Interviewer: How does the starting design, a 63-residue minibinder, sit on its target, a bacterial radical SAM core domain-containing protein?

The target is: MDFLHLYGKCQLCPRGCGVNRLKEGKSAYSGFCGESQQLRVAYVGPHFGEEPPITGQNGSGTIFFTGCSLRCSYCQNYQISRDGLGKPMDMDALFRGVMEMMEKDKVHNVNLVTPDHFFPHAFQLVSLIRRSGSNLPVVWNLSGYQSLTLLEIAELFTDIYLPDFKYADPALSMRLSKCKDYPTLALEAIVEMVRQKGFLHVSDSGSELAKKGVLVRHLILPGQIENSLNALTTLFLEFGGRLPLSLMSQYTPALPQRHGELNRSVTREEFERVYSHAMDLGFEHLYVQFPDQKPPDRSPHSPFLPDFQRERPFLKQSPDF

The starting binder is: MSVKLIGVFRAGPFLWLFVVNYKGRTIYIYIYVPEDASDDEVEEAVEKRLEDLNELEEKLARR

Co-folded model of the target and the binder:
């Protein structure tokens, strides 16, 4: 299957820019995501910052695509989403890099991070991986801001969806991500993902790696707790208590924010309010991390704030000694 | 009422998962502990979070 023609009048995300990304010149970059049809990638390698059933002992084998259809003002990956850091890469080079990662690092899955504005290349990559004889799960790590057209095609290329549900408040989504329709569109997208894959399977032991399903993530934003309460209510009303939910309390200020409360981390009290609401609603499967946790001093990895200017973005910078 | 610890599992090189039941809910709590952490260091980290969770559920019970 070849989907590259879809760059010609781009409707790959709900922005619906209509840009001809196949043309040469700067007009091909005029869409919201800032990308032409030239594949650009910021990082290929293992990642240890996903939830336990995704990360495992050897990590999630991630591909960080350059650009973003949402471009949240607080994005911890702003170097790639806002600033466009990454390099041009042809499909043969990307495929070889992924195969090398799979062999060298023994990663548990192939995790496509923010692939939607490059989904024609992402589908081609998944096809190549599967034709190579790999049966590793394919994970789509998504913002929730997806078109149903993309998701209908993606059903053939996906085993696990990891969507965010960021906003229940249209005014907040307009301020932070420049789209007031996010709450409606993200909910519709997650409904379709669940129709395709069901809920992520979780075992009583919690030791098994996931192979299929949907795990919804919600990032708690400091000072925006009513948004979090309403997001959880929205998810509960749509899916009931069996929806697996990850409450992410590790918000880390990456850039100065005009909204003063986004210049700090989530407080314990803010986390407790959101956690309490999840329990009051009746969510049956919660992934939880307390906000006062910090990476261990002896660990070489920092899963919370990467630096994509470095060859190894997730390693802590340690003194040379 | 206190949470019921179901199990403690190494979920990654510096990632530990402990699973608790409380009021019919399963809560998957994950924590970062040094890759070379001893069994005692892991146990201490888990106990701290169980205490945190018990304190939180006590607050909720008093509402």

Designer: Its third strand pairs with the target's backbone from Glu284 to Val288. Its helix lies against the target helix carrying Tyr275, while its first two strands and their connecting loop reach the target's Pro52 and Ser205. All structures and binding effects here are computed predictions, not laboratory measurements. Residues numbered above 63 are the target's; lower ones are the binder's unless we say otherwise.

Interviewer: Each step is compared with the incumbent, the best design so far. In R25L+L56N, the original Arg25 hydrogen-bonds to Met279's backbone, and Leu56 rests against Glu272 and Tyr275. Does this pair raise binding?

Designer: It doesn't; predicted binding falls sharply. Leu25 keeps its neighbours but loses the hydrogen bond, while Asn56 leaves Tyr275 and bonds to Ser276. Either loss could be responsible.

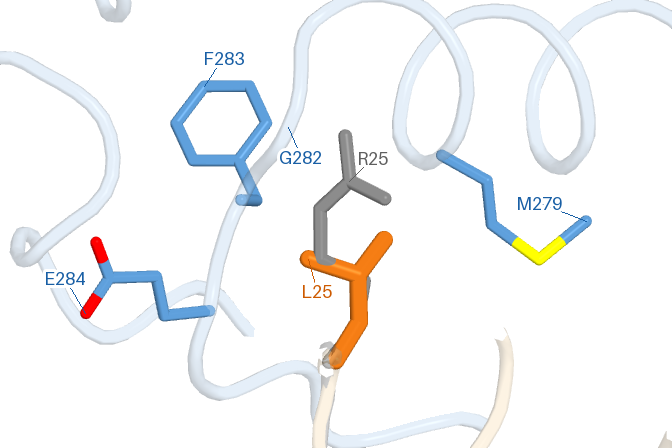
R25L beside target Met279 and Glu284, with the old side chain gray, the new one orange and target residues blue. Each close-up shows one of several predicted models, with close polar atoms joined by dashes; the text follows the consensus of the predictions, so the two can differ.

Interviewer: Tyr28 touches Val202 and Tyr287 and hydrogen-bonds to His285; Pro34 meets Pro296 and Arg298. With Y28L+P34W, does the binder hold on differently?

Designer: Yes, its modelled hold is far weaker. Leu28 preserves strand pairing but loses Val202 and His285, and Trp34 trades Arg298 for Phe321. Leucine may be too short here, though neither mutation is isolated.

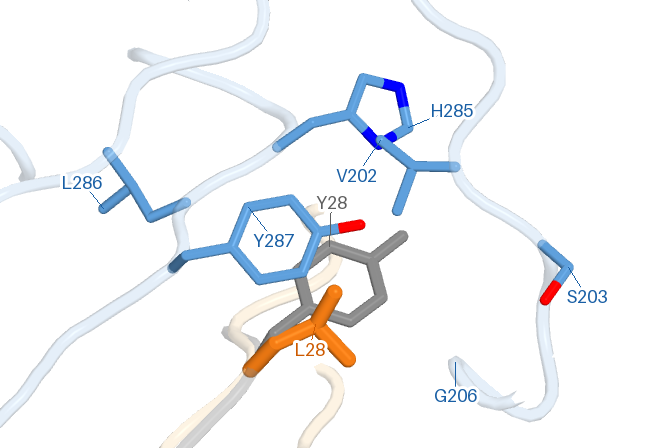
Y28L with target Val202, His285 and Tyr287.

Interviewer: Phe9 touches Ser205 and Ser207, Phe14 meets target Phe48 and His301, Glu57 hydrogen-bonds to Tyr275, and Arg63 pairs with Asp280. Would F9H+F14T+E57I+R63D leave binding unaffected?

Designer: No, a large drop is predicted. His9 bonds to Ser205's backbone, but the other replacements disengage. Those losses probably add up, and aspartate cannot replace arginine opposite an acidic partner.

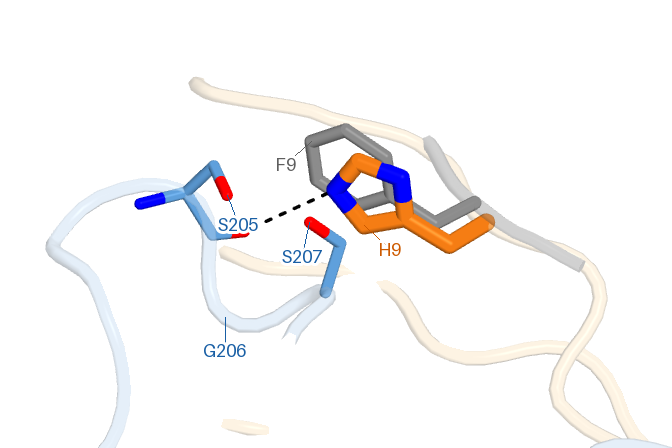
F9H beside target Ser205, Gly206 and Ser207.

Interviewer: Ser2 has no lasting contact. Tyr28 touches Val202, Tyr30 meets target Pro52 and Tyr287, and Tyr32 reaches Gln293, Pro296, Pro303 and Phe304. Tighter or looser after S2L+Y28W+Y30L+Y32Q?

Designer: Neither, really, in the prediction. Trp28 adds hydrogen bonds to the backbone of Asp204 and Ser205, Leu30 keeps the strand pairing, Gln32 retains only Phe304, and Leu2 stays uninvolved. Gains may offset losses.

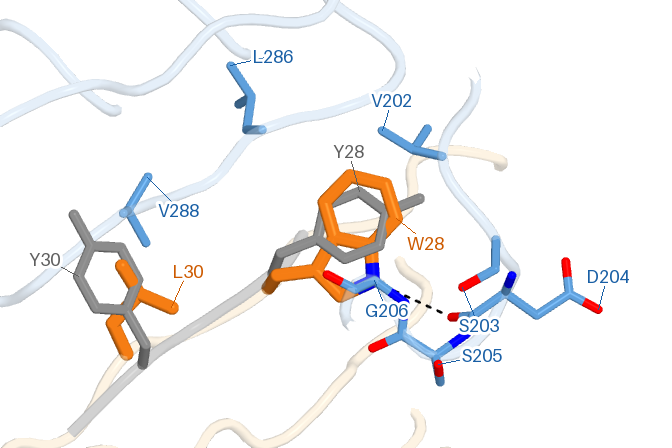
Y28W+Y30L with target Val202 through Gly206, Leu286 and Val288.

Interviewer: Ala11 touches target Pro52 and shares a backbone hydrogen bond with target Gly56. Leu56 and Glu57 contact Tyr275, and Leu60 meets Ser276. Say whether A11M+L56W+E57Y+L60N raises binding.

Designer: It doesn't; computed binding is much lower. Met11's backbone bond shifts to target Gln57, both new aromatics keep their partners, and Asn60 only grazes Ser276. Weaker packing there, or Tyr32's loss of Pro296 and Pro303, may contribute.

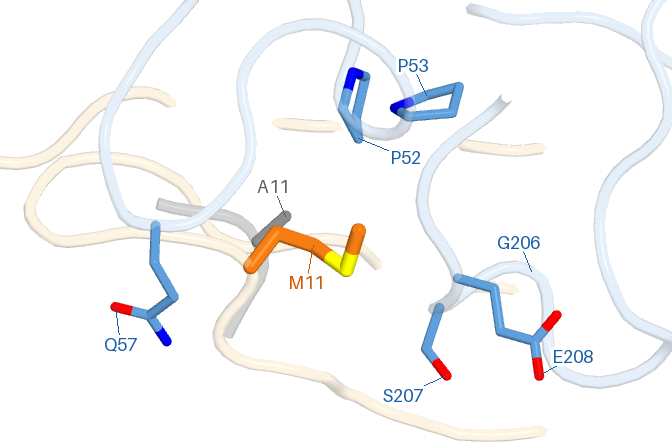
A11M near target Pro52, Gln57 and Ser207.

Interviewer: Leu17 touches target Pro52, as does Tyr30, which also lies along Tyr287 through Gln289. If we swap in L17W+Y30Q, does the hold change?

Designer: Yes, it is predicted to hold better, and this becomes the incumbent. Trp17 spans target Pro52 and Tyr287, while Gln30 keeps Gln289 and the backbone bond to Val288. The broad indole seems to take over the patch that tyrosine vacates, so the mutations may cooperate.

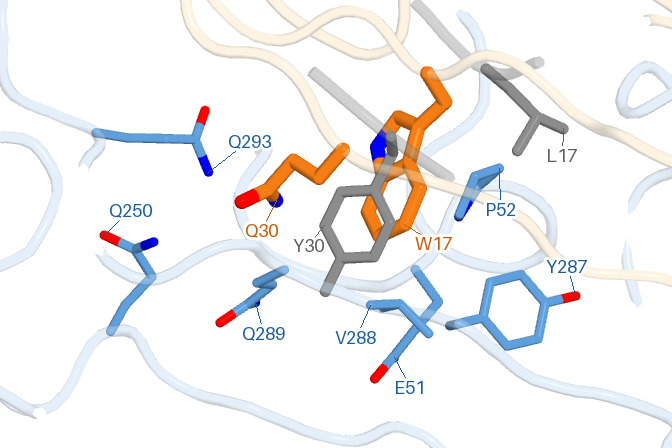
L17W+Y30Q with target Pro52, Tyr287, Val288 and Gln289.

Interviewer: Now Ala11 touches target Thr55, Val19 brushes Asp204 and Ser205, Arg25 bonds to Met279, and Glu41 pairs with Arg298. Is it true that A11I+V19H+R25L+E41Y leaves binding unaffected?

Designer: No, expected binding drops steeply. Ile11 adds target Phe48 and Pro52, and His19 remains peripheral. Leu25 again lacks the hydrogen bond and Tyr41 forfeits the salt bridge, losses that plausibly outweigh the added packing.

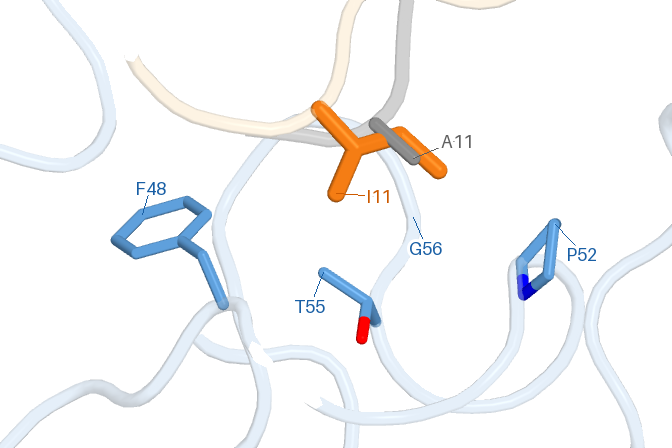
A11I among target Phe48, Pro52 and Thr55.

Interviewer: With Ala11 against target Thr55 and Leu60 against Ser276 and Met279, is binding tighter or looser after A11N+L60T?

Designer: Neither, as modelled. Asn11 gains target Pro52 and a bond to target Gly56's backbone, while Thr60 makes only glancing contact. The effects may cancel, or both may be small.

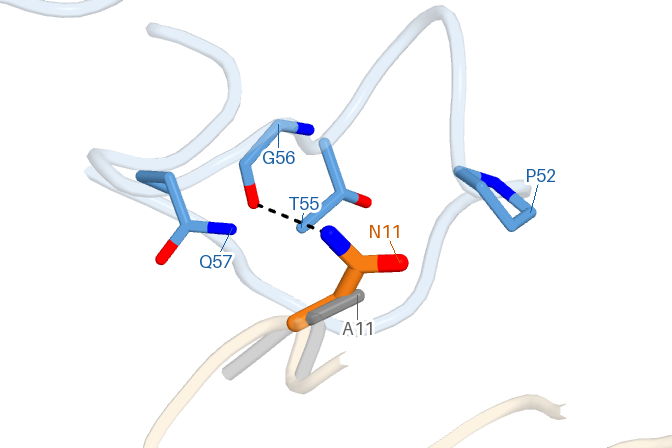
A11N beside target Pro52, Thr55 and Gly56.

Interviewer: A11V+R63S changes that same alanine and the arginine paired with Asp280. Does it raise binding?

Designer: It doesn't; predicted binding is flat. Val11 adds target Pro52, and Ser63 loses the salt bridge. That terminal charge pair appears dispensable, at least alongside the valine.

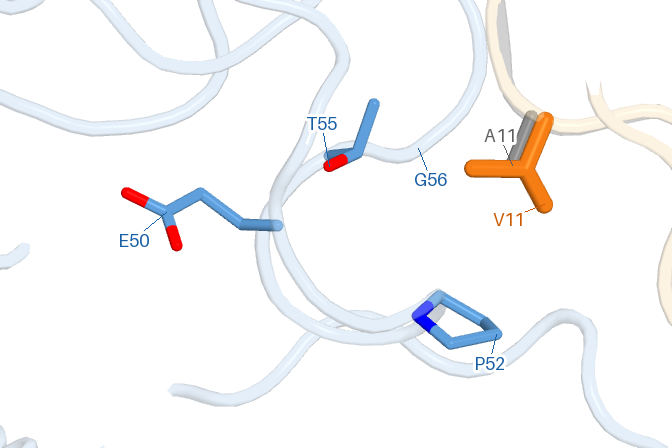
A11V near target Pro52 and Thr55.

Interviewer: Arg25 bonds to Met279, Tyr28 reaches Val202, Ser203 and Gly206, and Glu41 and Arg63 pair with Arg298 and Asp280. Does R25E+Y28S+E41D+R63I hold on any differently?

Designer: Yes, it loses much of its predicted hold. Glu25 lacks the hydrogen bond and sits beside acidic Glu284. Ser28 keeps strand pairing but leaves the Val202 loop, and both salt bridges vanish. Asp41 retains its charge, suggesting that reach matters too.

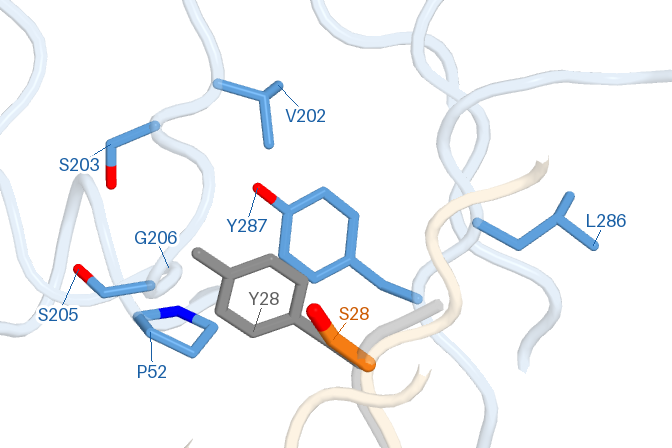
Y28S with target Val202, Ser203, Gly206 and Tyr287.

Interviewer: Phe14 lies against His301 and Pro303, while Ala37 skims Arg298. Would F14L+A37M leave binding unaffected?

Designer: No, computed binding drops. Leu14 only brushes Leu315 and Lys316, Met37 finds no stable partner, and Arg298 separates from Pro34 and Glu41. Lost ring packing and that separation are both plausible causes.

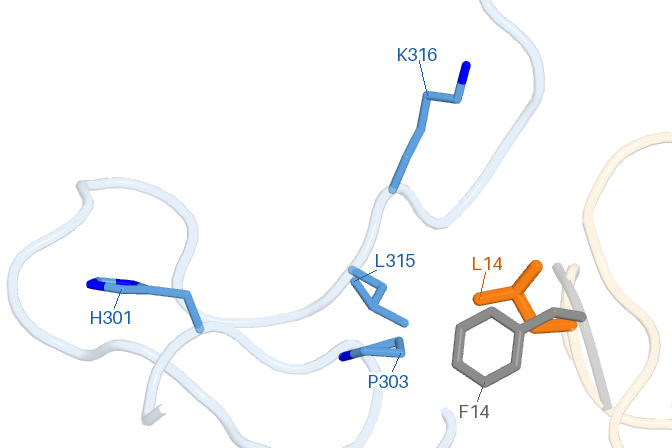
F14L with target His301, Pro303, Leu315 and Lys316.

Interviewer: Tyr28 reaches the Val202 loop, Ile29 meets Phe290, Gln30 meets Gln289, and Val33 grazes Pro296. Tighter or looser after Y28V+I29A+Q30H+V33F?

Designer: Much looser, by prediction. Val28 loses the loop and Ala29 scarcely reaches Phe290, while His30 and Phe33 contact what their predecessors do. Strand pairing survives, so thinner side-chain packing is the likelier cause.

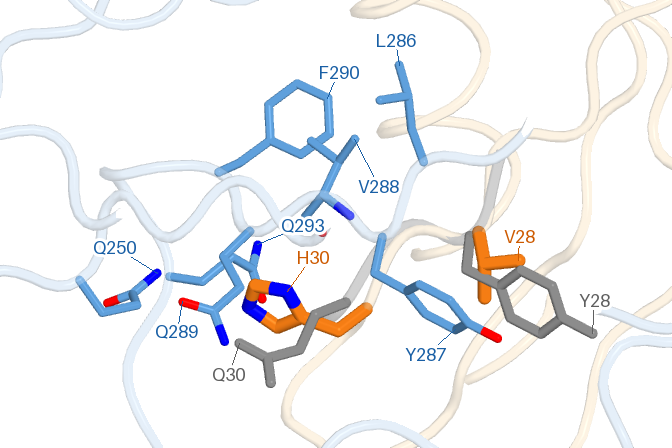
Y28V+Q30H along target Leu286 through Phe290.

Interviewer: Pro13 touches target Phe48. Arg49 and Asp52 both contact Phe290, pairing with Asp292 and Arg268 respectively, and Arg63 pairs with Asp280. Say whether P13D+R49A+D52R+R63N raises binding.

Designer: It doesn't; it lowers predicted binding. Asp13 shifts to Gln317 and Ser318, while Ala49 and Asn63 lose their salt bridges. Arg52 picks up Asp292 but sits near Arg268, where repulsion may offset the gain.

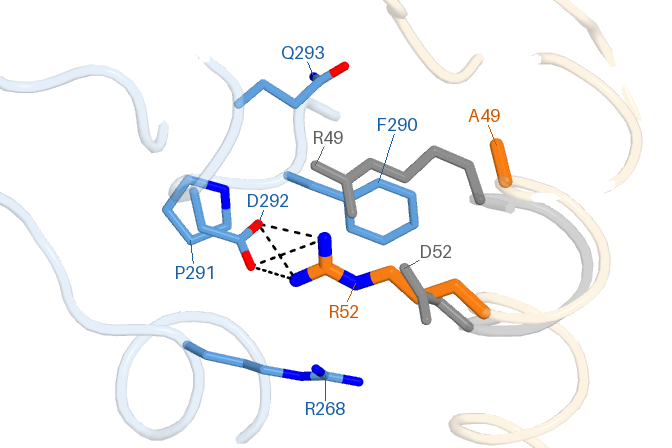
R49A+D52R near target Arg268, Phe290 and Asp292.

Interviewer: Phe9 touches target Pro52 and Gly206, Trp16 has no consistent contact, Ile29 meets Phe290, and Glu57 bonds to Tyr275. Does swapping in F9E+W16Y+I29V+E57H change the hold?

Designer: Yes, the modelled hold improves, making this the incumbent. Glu9 hydrogen-bonds to Ser207's side chain and backbone, Val29 adds Val288, and His57 keeps the Tyr275 bond while nestling against that ring and Met279. Tyr16 stays off the target. A carboxylate plausibly suits the serine loop's donors, but no mutation earns sole credit.

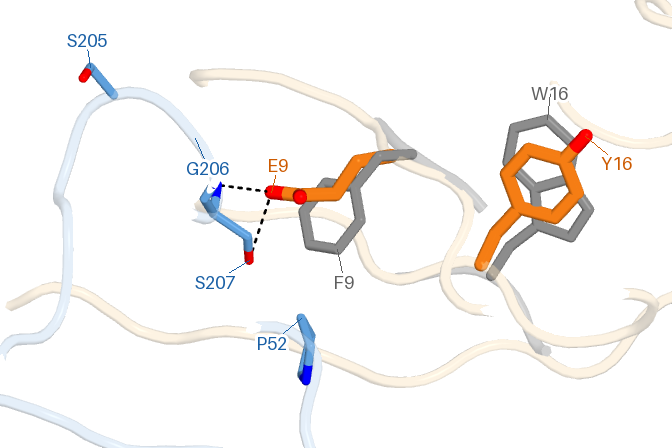
F9E+W16Y with target Pro52 and Ser205 through Ser207.

Interviewer: Glu9 now bonds to Ser207, Trp17 spans target Pro52 and Tyr287, Gln30 pairs with Val288, and Leu60 meets Ser276 and Met279. Is binding unaffected by E9F+W17F+Q30P+L60I?

Designer: Yes, essentially, in the prediction. Phe9 loses the hydrogen bonds, Phe17 trades Tyr287 for Gly206, and Ile60 trades Met279 for Tyr275. Pro30, lacking an amide hydrogen, drops the Val288 bond. The contacts don't explain this tolerance.

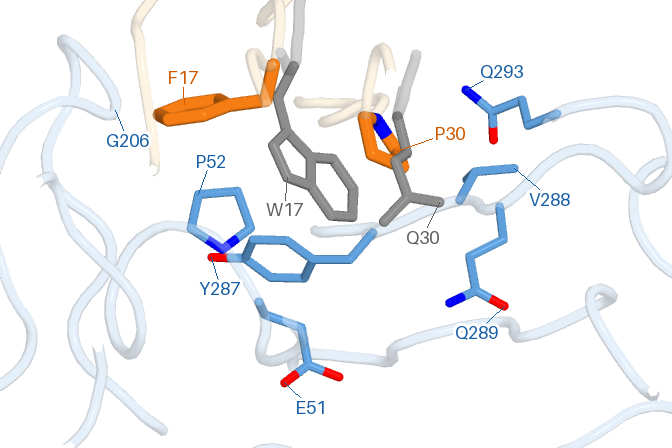
W17F+Q30P with target Pro52, Gly206, Tyr287 and Val288.

Interviewer: Which design comes out best overall?

Designer: The one carrying L17W+Y30Q and F9E+W16Y+I29V+E57H, predicted to bind far better than the start, with a confidently modelled interface.

Its sequence is: MSVKLIGVERAGPFLYWFVVNYKGRTIYVQIYVPEDASDDEVEEAVEKRLEDLNELHEKLARR

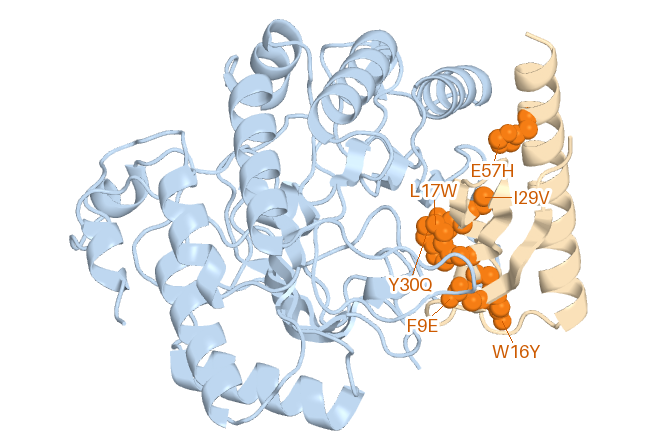
The final complex, with the target pale blue, the binder pale orange and side chains that differ from the start as orange spheres.

Interviewer: What does this target want from a binder?

Designer: The predictions favor a strand, binder positions 26 to 30, paired with the target's backbone and supported by side chains with enough reach. That means a large aromatic at 28 for the Val202 loop and a branched hydrophobe at 29 for Phe290. Around it, they favor Trp17 with Gln30, an aromatic at 14, and the hydrogen bonds of Arg25, Glu9 and His57. The helix is best served by Leu56 against Tyr275 and complementary charges at 41, 49 and 52.

They disfavor shrinking position 28, removing Arg25 or Phe14, and breaking those charge pairs. Positions 9, 11, 17, 30 and 63 show some latitude. Because the mutations come in groups, each single-position preference remains an inference.